An antibody Fv against a putative acetyltransferase from Planctomycetaceae

A glutamine on one of the target's loops stood out at this site, with neighbouring heavy-chain loops of the antibody gathered around it. The target was a putative acetyltransferase from Planctomycetaceae, possibly a single domain of it. Every structure and effect on binding described here came from computation, not experiment.

Target sequence: MLTDQEKLLEAAHSGLKDDFLTAGIRQAKTEDVSSLMAIKGKVIAHHLKFGIDQWDEIYPTESDFLQDVYEQTLYVLESAGQIVGGLCLNEVELDGYETANWQAESFLVVHRLLIDPDYQGSGYGRQLMQFAEQQAYCLGKNSIRLDCFTENPAAISFYQKLNYRICGEVTFRKGRFLLMEKVLRPHEKSPTILEEWSD

Starting Fv: VH: QVQLQQSGPELVRPGASVKISCKASGYTFTFYQMNWVKQRPGQGLEWIGWINTNTDETKYNEKFKGKATLTVDKSSSTAFMQLSSLTSEDSAVYFCATLTQSGAWYWGQGTTVTVSS VL: DIVMTQAAFSNPVTLGTSASISCRSSKSLLNSYGNNLLYWYLQRPGQSPQLLIYRASKRFSGVPDRFSGSGSGTDFALRISRVEAEDVGVYYCGQFMEGQETFGTGTKLELK

A model of the two together, with the target as the first chain:
Amino acid sequence: MLTDQEKLLEAAHSGLKDDFLTAGIRQAKTEDVSSLMAIKGKVIAHHLKFGIDQWDEIYPTESDFLQDVYEQTLYVLESAGQIVGGLCLNEVELDGYETANWQAESFLVVHRLLIDPDYQGSGYGRQLMQFAEQQAYCLGKNSIRLDCFTENPAAISFYQKLNYRICGEVTFRKGRFLLMEKVLRPHEKSPTILEEWSD
Amino acid sequence: QVQLQQSGPELVRPGASVKISCKASGYTFTFYQMNWVKQRPGQGLEWIGWINTNTDETKYNEKFKGKATLTVDKSSSTAFMQLSSLTSEDSAVYFCATLTQSGAWYWGQGTTVTVSS
Amino acid sequence: DIVMTQAAFSNPVTLGTSASISCRSSKSLLNSYGNNLLYWYLQRPGQSPQLLIYRASKRFSGVPDRFSGSGSGTDFALRISRVEAEDVGVYYCGQFMEGQETFGTGTKLELK
Repeated sequence: MLTDQEKLLEAAHSGLKDDFLTAGIRQAKTEDVSSLMAIKGKVIAHHLKFGIDQWDEIYPTESDFLQDVYEQTLYVLESAGQIVGGLCLNEVELDGYETANWQAESFLVVHRLLIDPDYQGSGYGRQLMQFAEQQAYCLGKNSIRLDCFTENPAAISFYQKLNYRICGEVTFRKGRFLLMEKVLRPHEKSPTILEEWSD
Repeated sequence: QVQLQQSGPELVRPGASVKISCKASGYTFTFYQMNWVKQRPGQGLEWIGWINTNTDETKYNEKFKGKATLTVDKSSSTAFMQLSSLTSEDSAVYFCATLTQSGAWYWGQGTTVTVSS
Repeated sequence: DIVMTQAAFSNPVTLGTSASISCRSSKSLLNSYGNNLLYWYLQRPGQSPQLLIYRASKRFSGVPDRFSGSGSGTDFALRISRVEAEDVGVYYCGQFMEGQETFGTGTKLELK
């Protein structure tokens, strides 16, 4: 009989077996969108208390989350029967991403990472980002790309502690955003190794 | 490499049902939704519906509610569409197609359904 | 429901010249990422549709650079700069917003 860790490793290796993720991360269903909209409202209120004006009624909308469900790119984190956060994970870059000094050519992009502020300090943001990195790894992608609002120092610090590096900057409707990357396979085969096999 | 292989042509009587299969290979089946599309001879493409291959959630074009039923078998990476109460208007080629944010990446070869009295 | 409108036929073209095919949607296809969820497909006689252009302007892998897409919001175009015999077929635009998919009625590319 496999241990709980061996079951988790098999599920992570397969990339999509929710049933073995004790962390409670799964693809979202349409019915989850109302919970995410409620969390969005809390996040907006929390940000405004700290002078951060990022999300609003224009973005992200309920329609944005529903489209992510439709495309099977939205993931939620459940804890004790409640949705406490989520993210979108896809291959879609926004305008201006092409200007960054990316190191890896293959990637997934994390969009709209959100954590219910009532559950801050529980490690859920790290859990979601680790899931995203595992998914990218299992899909043969070499990196994760994202953007982060320059007016949100807590988010910048969070990503930097997870070894995301600043690769550029872009301006969107709400202001300046840092473009950040984590390379998942930092020890790629060197050009010397490739040249040796051509002997 | 990526392939959607559909079941063979069907010749059926009015009022019967038919079940078409679409077997996926070369990619992670549960990561992408599966769509079904109808095309009558000499006509355009008509969307039937999609199924979320991980959660089994479905959505149908209103025209096909009660006509089409979409299911999946994750263990065999196979999607199915059942058409019920067949009439001559159901005679068409039916395609499965894998849909992502990049559009329908791959299409099956099509399954011809002929309803004849 | 988002309605996609195409003319049934293109203006006839001579091999090696350019062609342009229009598509209009009844609602903006611009999503929260700033991408237009508009796709172009070619169906050659007797074949399945094949993807040419995604997100209005991006060429799918292996599609020749003579195909290009443009437009935003509700008005889109596919351009074929050096029409070849293999380009004959029906071109469909499609959209995938609001959990529903709709296709244009198709535009048949005709050669003179």

Binder residues are marked HC (heavy chain) or LC (light chain) and numbered sequentially along each chain; unmarked residues are the target's. That glutamine was Q72. The HC also met Q27, K29, T30, Y70, N90 and L139, while the LC lay against Q67, Y70 and a patch around R112. Each mutant was made from the best design so far and compared with it.

1. HC N52F, in CDR-H2, was predicted to impair binding severely. The asparagine had rested against Q72, whereas phenylalanine gave no reliable pose. The ring may have been too bulky for this polar spot. The starting design was kept.

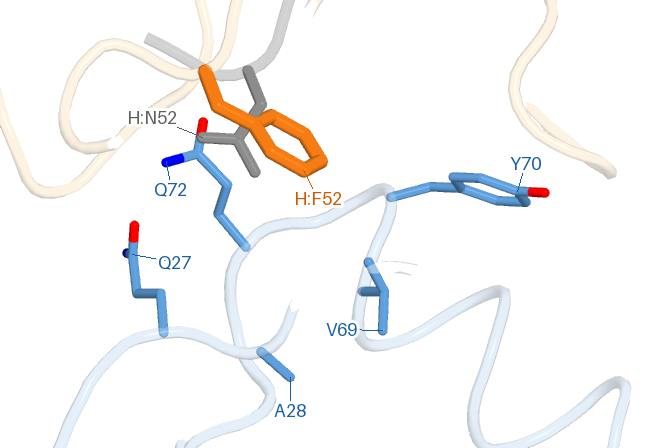
HC N52F near Q27, Y70 and Q72, with the old side chain gray, the new one orange and target residues blue. Dashes in these pictures mark polar contacts in a single prediction; a bond that most other predictions lack is treated as absent in the text.

2. With HC G103Q, in CDR-H3, predicted affinity rose sharply. Glycine had made no steady contact, but glutamine hydrogen-bonded to E71 and lay against V92. Its length and amide tip probably let it reach unused surface. This became the best design so far.

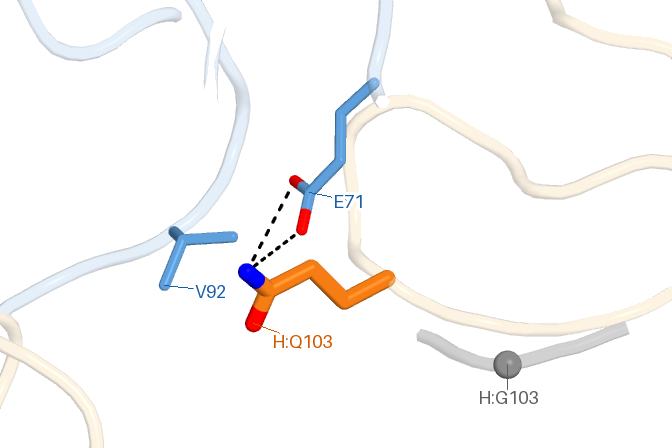
HC G103Q with E71 and V92, the old binder overlaid on the new pose.

3. HC N52R lowered predicted affinity steeply and was discarded. The CDR-H2 asparagine had sat against Q72, and arginine left the complex without a dependable model. Since an aromatic and a charged side chain had both fared badly, size seemed the likely problem.

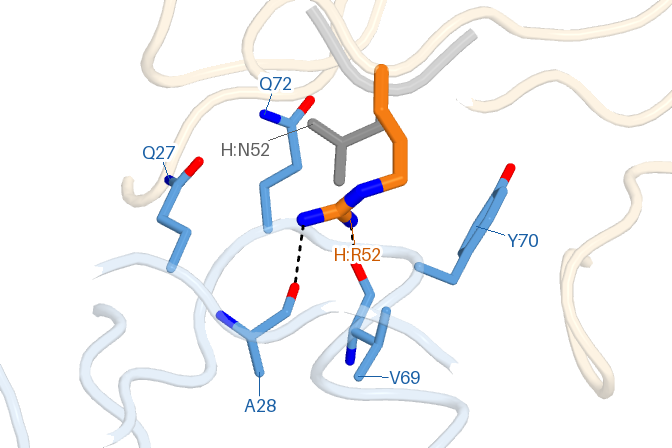
HC N52R near Q27, Y70 and Q72.

4. LC Y33F, in CDR-L1, was predicted to impair binding greatly and was not kept. Tyrosine had hydrogen-bonded to D68, N90 and R112 while touching V92, L94 and H111. Phenylalanine, lacking the hydroxyl, merely lay against Y59, L94 and R112. The pose shifted, and HC hydrogen bonds to Q27, Y70 and Q72 were lost, though another to Q27 formed. This patch seemed to need a polar group.

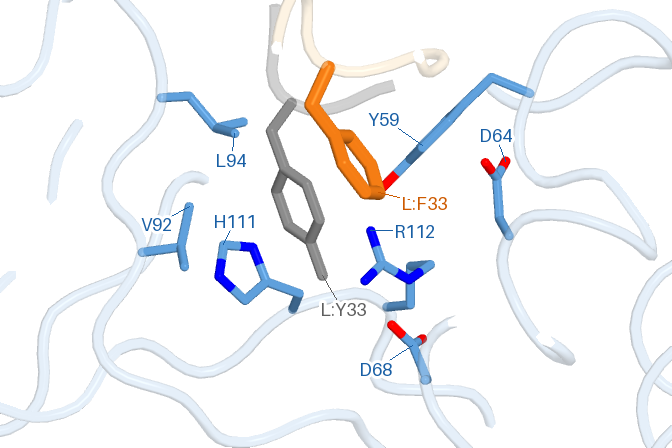
LC Y33F among Y59, D68, L94, H111 and R112.

5. LC G34L, next along CDR-L1, left predicted affinity about the same. Glycine had only grazed D95, and leucine found no steady partner. LC R55 gained a hydrogen bond to the E93 backbone, while LC Y33 lost those to D68 and N90, so the changes may have offset each other. Glycine stayed.

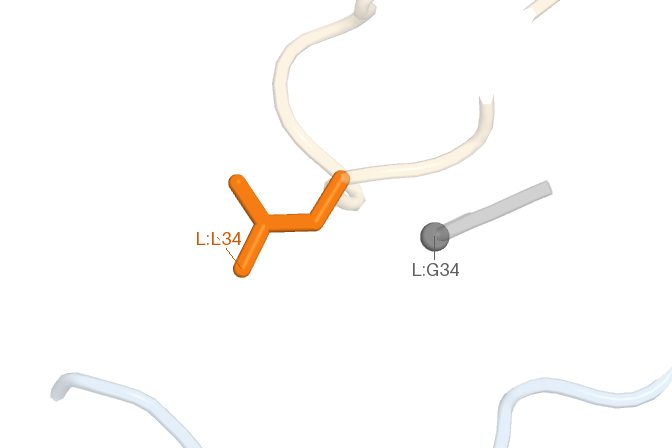
LC G34L, with no target residue close enough to be drawn.

6. HC F31L, in CDR-H1, made little difference to predicted binding and was set aside. Leucine leaned on the helix residue L139 as phenylalanine had, and HC N54 gained a hydrogen bond to Q27. The contact with L139 apparently needed no ring.

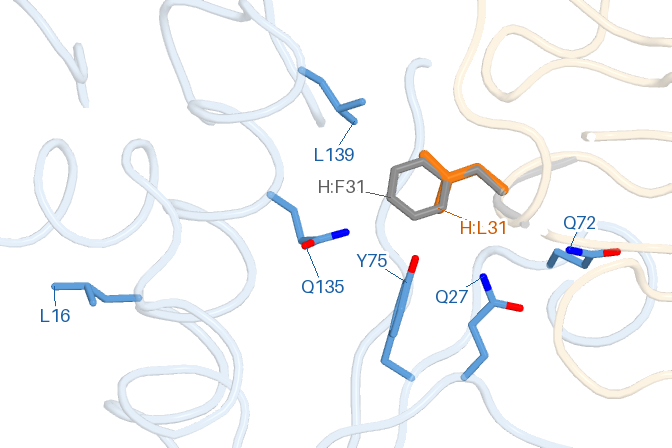
HC F31L near Y75, Q135 and L139.

7. For HC N54Y, in CDR-H2, predicted affinity held level. Both side chains rested against Q27 on its strand. There seemed to be room for a ring here, but it found no new partner, and asparagine remained.

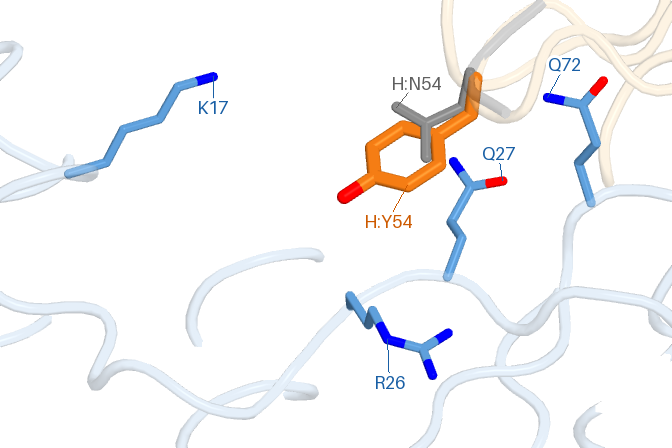
HC N54Y near R26, Q27 and Q72.

8. LC Y33E was predicted to leave binding roughly unchanged. In place of tyrosine's hydrogen bonds to D68, N90 and R112, glutamate formed a salt bridge with R112, hydrogen-bonded to Y59 and touched L94. Alongside the phenylalanine mutant, this suggested that a polar partner for R112 mattered more than the ring. Tyrosine was retained.

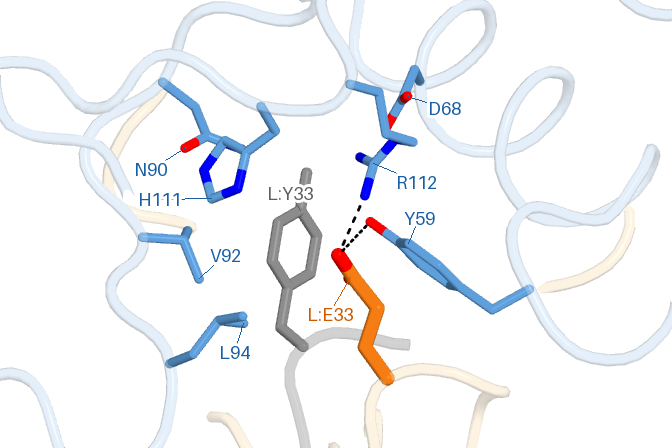
LC Y33E among Y59, D68, N90, L94 and R112.

9. HC Y32I, in CDR-H1, had no clear effect on predicted affinity and was not adopted. Either side chain only brushed Q72, which suggested a minor role. Hydrogen bonds from HC Q33 to Y70, LC Y33 to D68 and LC E98 to Q67 disappeared at no evident cost.

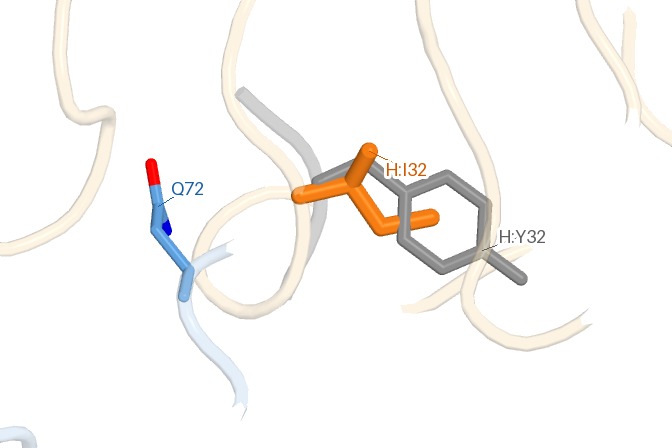
HC Y32I beside Q72.

10. With HC F31Y, predicted binding stayed much as it was. Tyrosine preserved the CDR-H1 contact with L139 and added a hydrogen bond to Q135, while LC S32 gained one to R112. Such bonds may only have replaced bonds to water. The replacement was not carried forward.

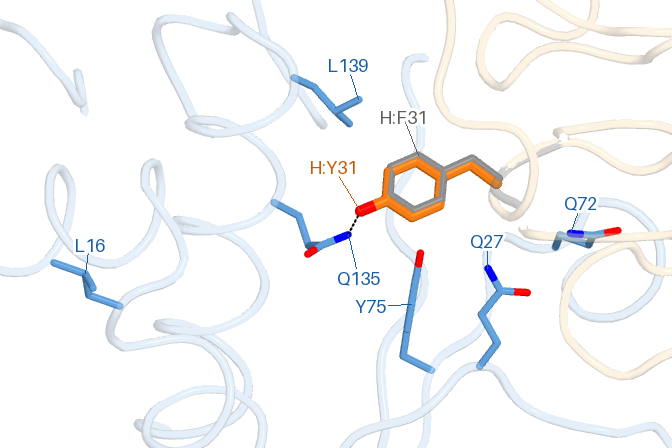
HC F31Y near Y75, Q135 and L139.

11. Predicted affinity fell sharply with HC S102V, in CDR-H3. Serine had sat against E91, but valine made no steady contact. A branched, nonpolar side chain may have suited the acidic neighbour poorly or disturbed the loop. Serine was kept.

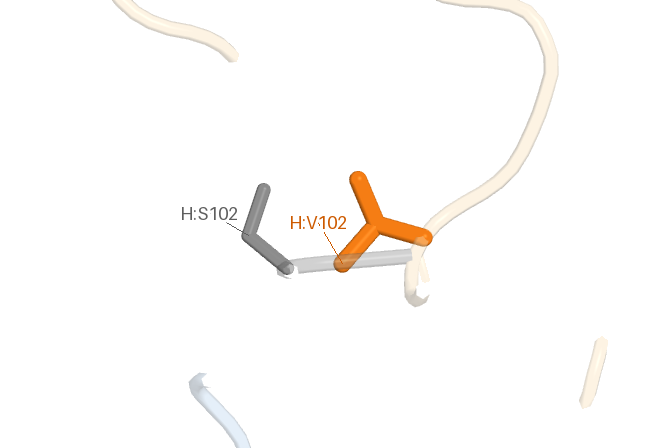
HC S102V, the old binder overlaid on the new pose, with no target residue close enough to be drawn.

12. HC E57S, in CDR-H2, was predicted to impair binding badly and was dropped. Glutamate had lain along K29 and hydrogen-bonded to the side chain and backbone of T30. Serine held neither residue, probably because it was too short. HC T55 also left K29, and other HC bonds to Q27 and Y70 were lost; new contacts elsewhere did not appear to compensate.

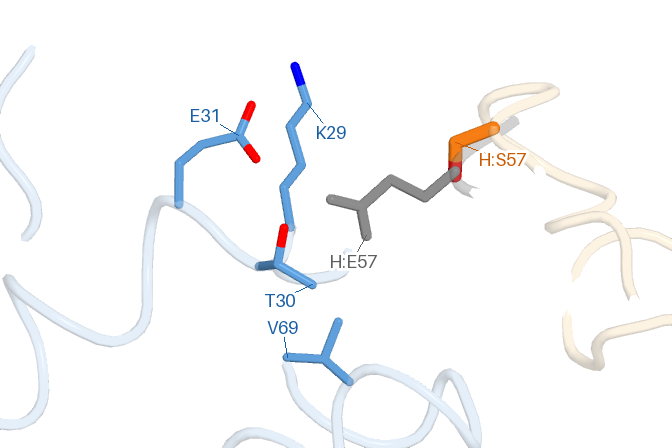
HC E57S near K29, T30 and E31.

13. HC F31Q was predicted to improve binding. Glutamine touched L139 from CDR-H1 just as phenylalanine had, so the contacts did not explain the gain. A flexible amide may have suited these partly polar surroundings better than leucine or a ring. The best design so far now carried HC F31Q+G103Q.

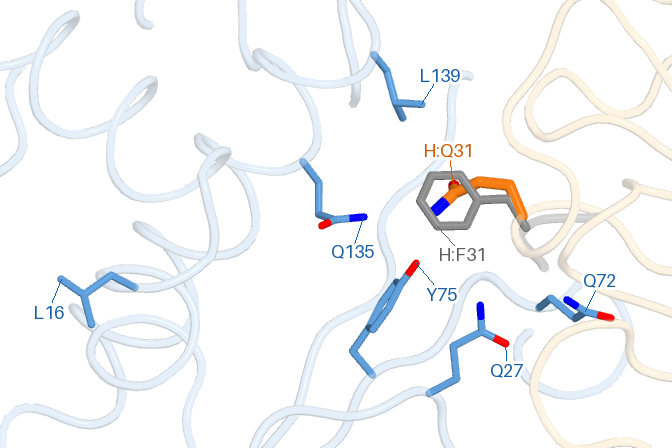
HC F31Q near Q27, Y75, Q135 and L139.

14. Predicted affinity rose with HC Q101L, in CDR-H3, and the replacement was kept. Leucine preserved glutamine's contact with N90 and its backbone-to-backbone hydrogen bond with E91, and also nestled against E91. Elsewhere, HC E57 settled against T30 and LC S32 lost its bond to D64. Because the hydrogen bond needed no side chain, the amide could presumably be traded for closer nonpolar packing.

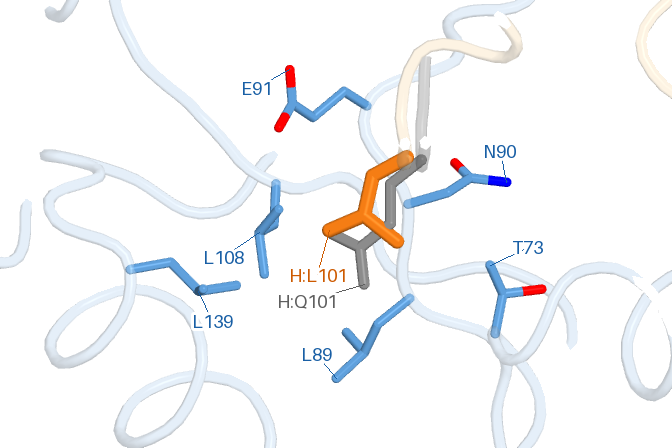
HC Q101L near L89, N90, E91 and L108.

The best design overall was HC F31Q+Q101L+G103Q, with a predicted affinity far above that of the start. Its interface was modelled with confidence, and there HC Q31 also hydrogen-bonded to Y75.

Final Fv: VH: QVQLQQSGPELVRPGASVKISCKASGYTFTQYQMNWVKQRPGQGLEWIGWINTNTDETKYNEKFKGKATLTVDKSSSTAFMQLSSLTSEDSAVYFCATLTLSQAWYWGQGTTVTVSS VL: DIVMTQAAFSNPVTLGTSASISCRSSKSLLNSYGNNLLYWYLQRPGQSPQLLIYRASKRFSGVPDRFSGSGSGTDFALRISRVEAEDVGVYYCGQFMEGQETFGTGTKLELK

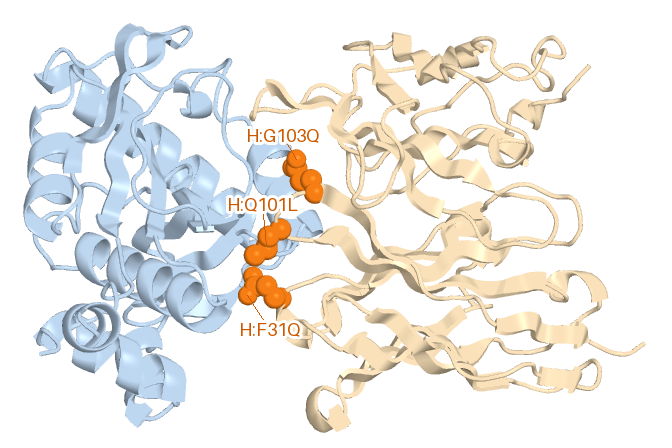
The whole final complex, with the target pale blue, the binder pale orange and side chains that differ from the start as orange spheres.

What did this target want? The predictions favored a compact asparagine at HC 52 beside Q72, a glutamate at HC 57 long enough to reach K29 and T30, and a polar partner for R112 at LC 33, either tyrosine or glutamate. In CDR-H3 they favored leucine at HC 101 against N90 and E91, serine at HC 102, and glutamine at HC 103 reaching E71 and V92. Glutamine was also preferred at HC 31, beside L139. Contacts with Q72, Y70 and Q67 from HC T30, HC Q33, HC W50, HC T53, LC F96 and LC E98 completed the modelled interface, though those positions went untested. The replacements tried at HC 32, HC 54 and LC 34 mattered little. The predictions argued against bulk at HC 52, a short side chain at HC 57, valine at HC 102 and a ring without its hydroxyl at LC 33.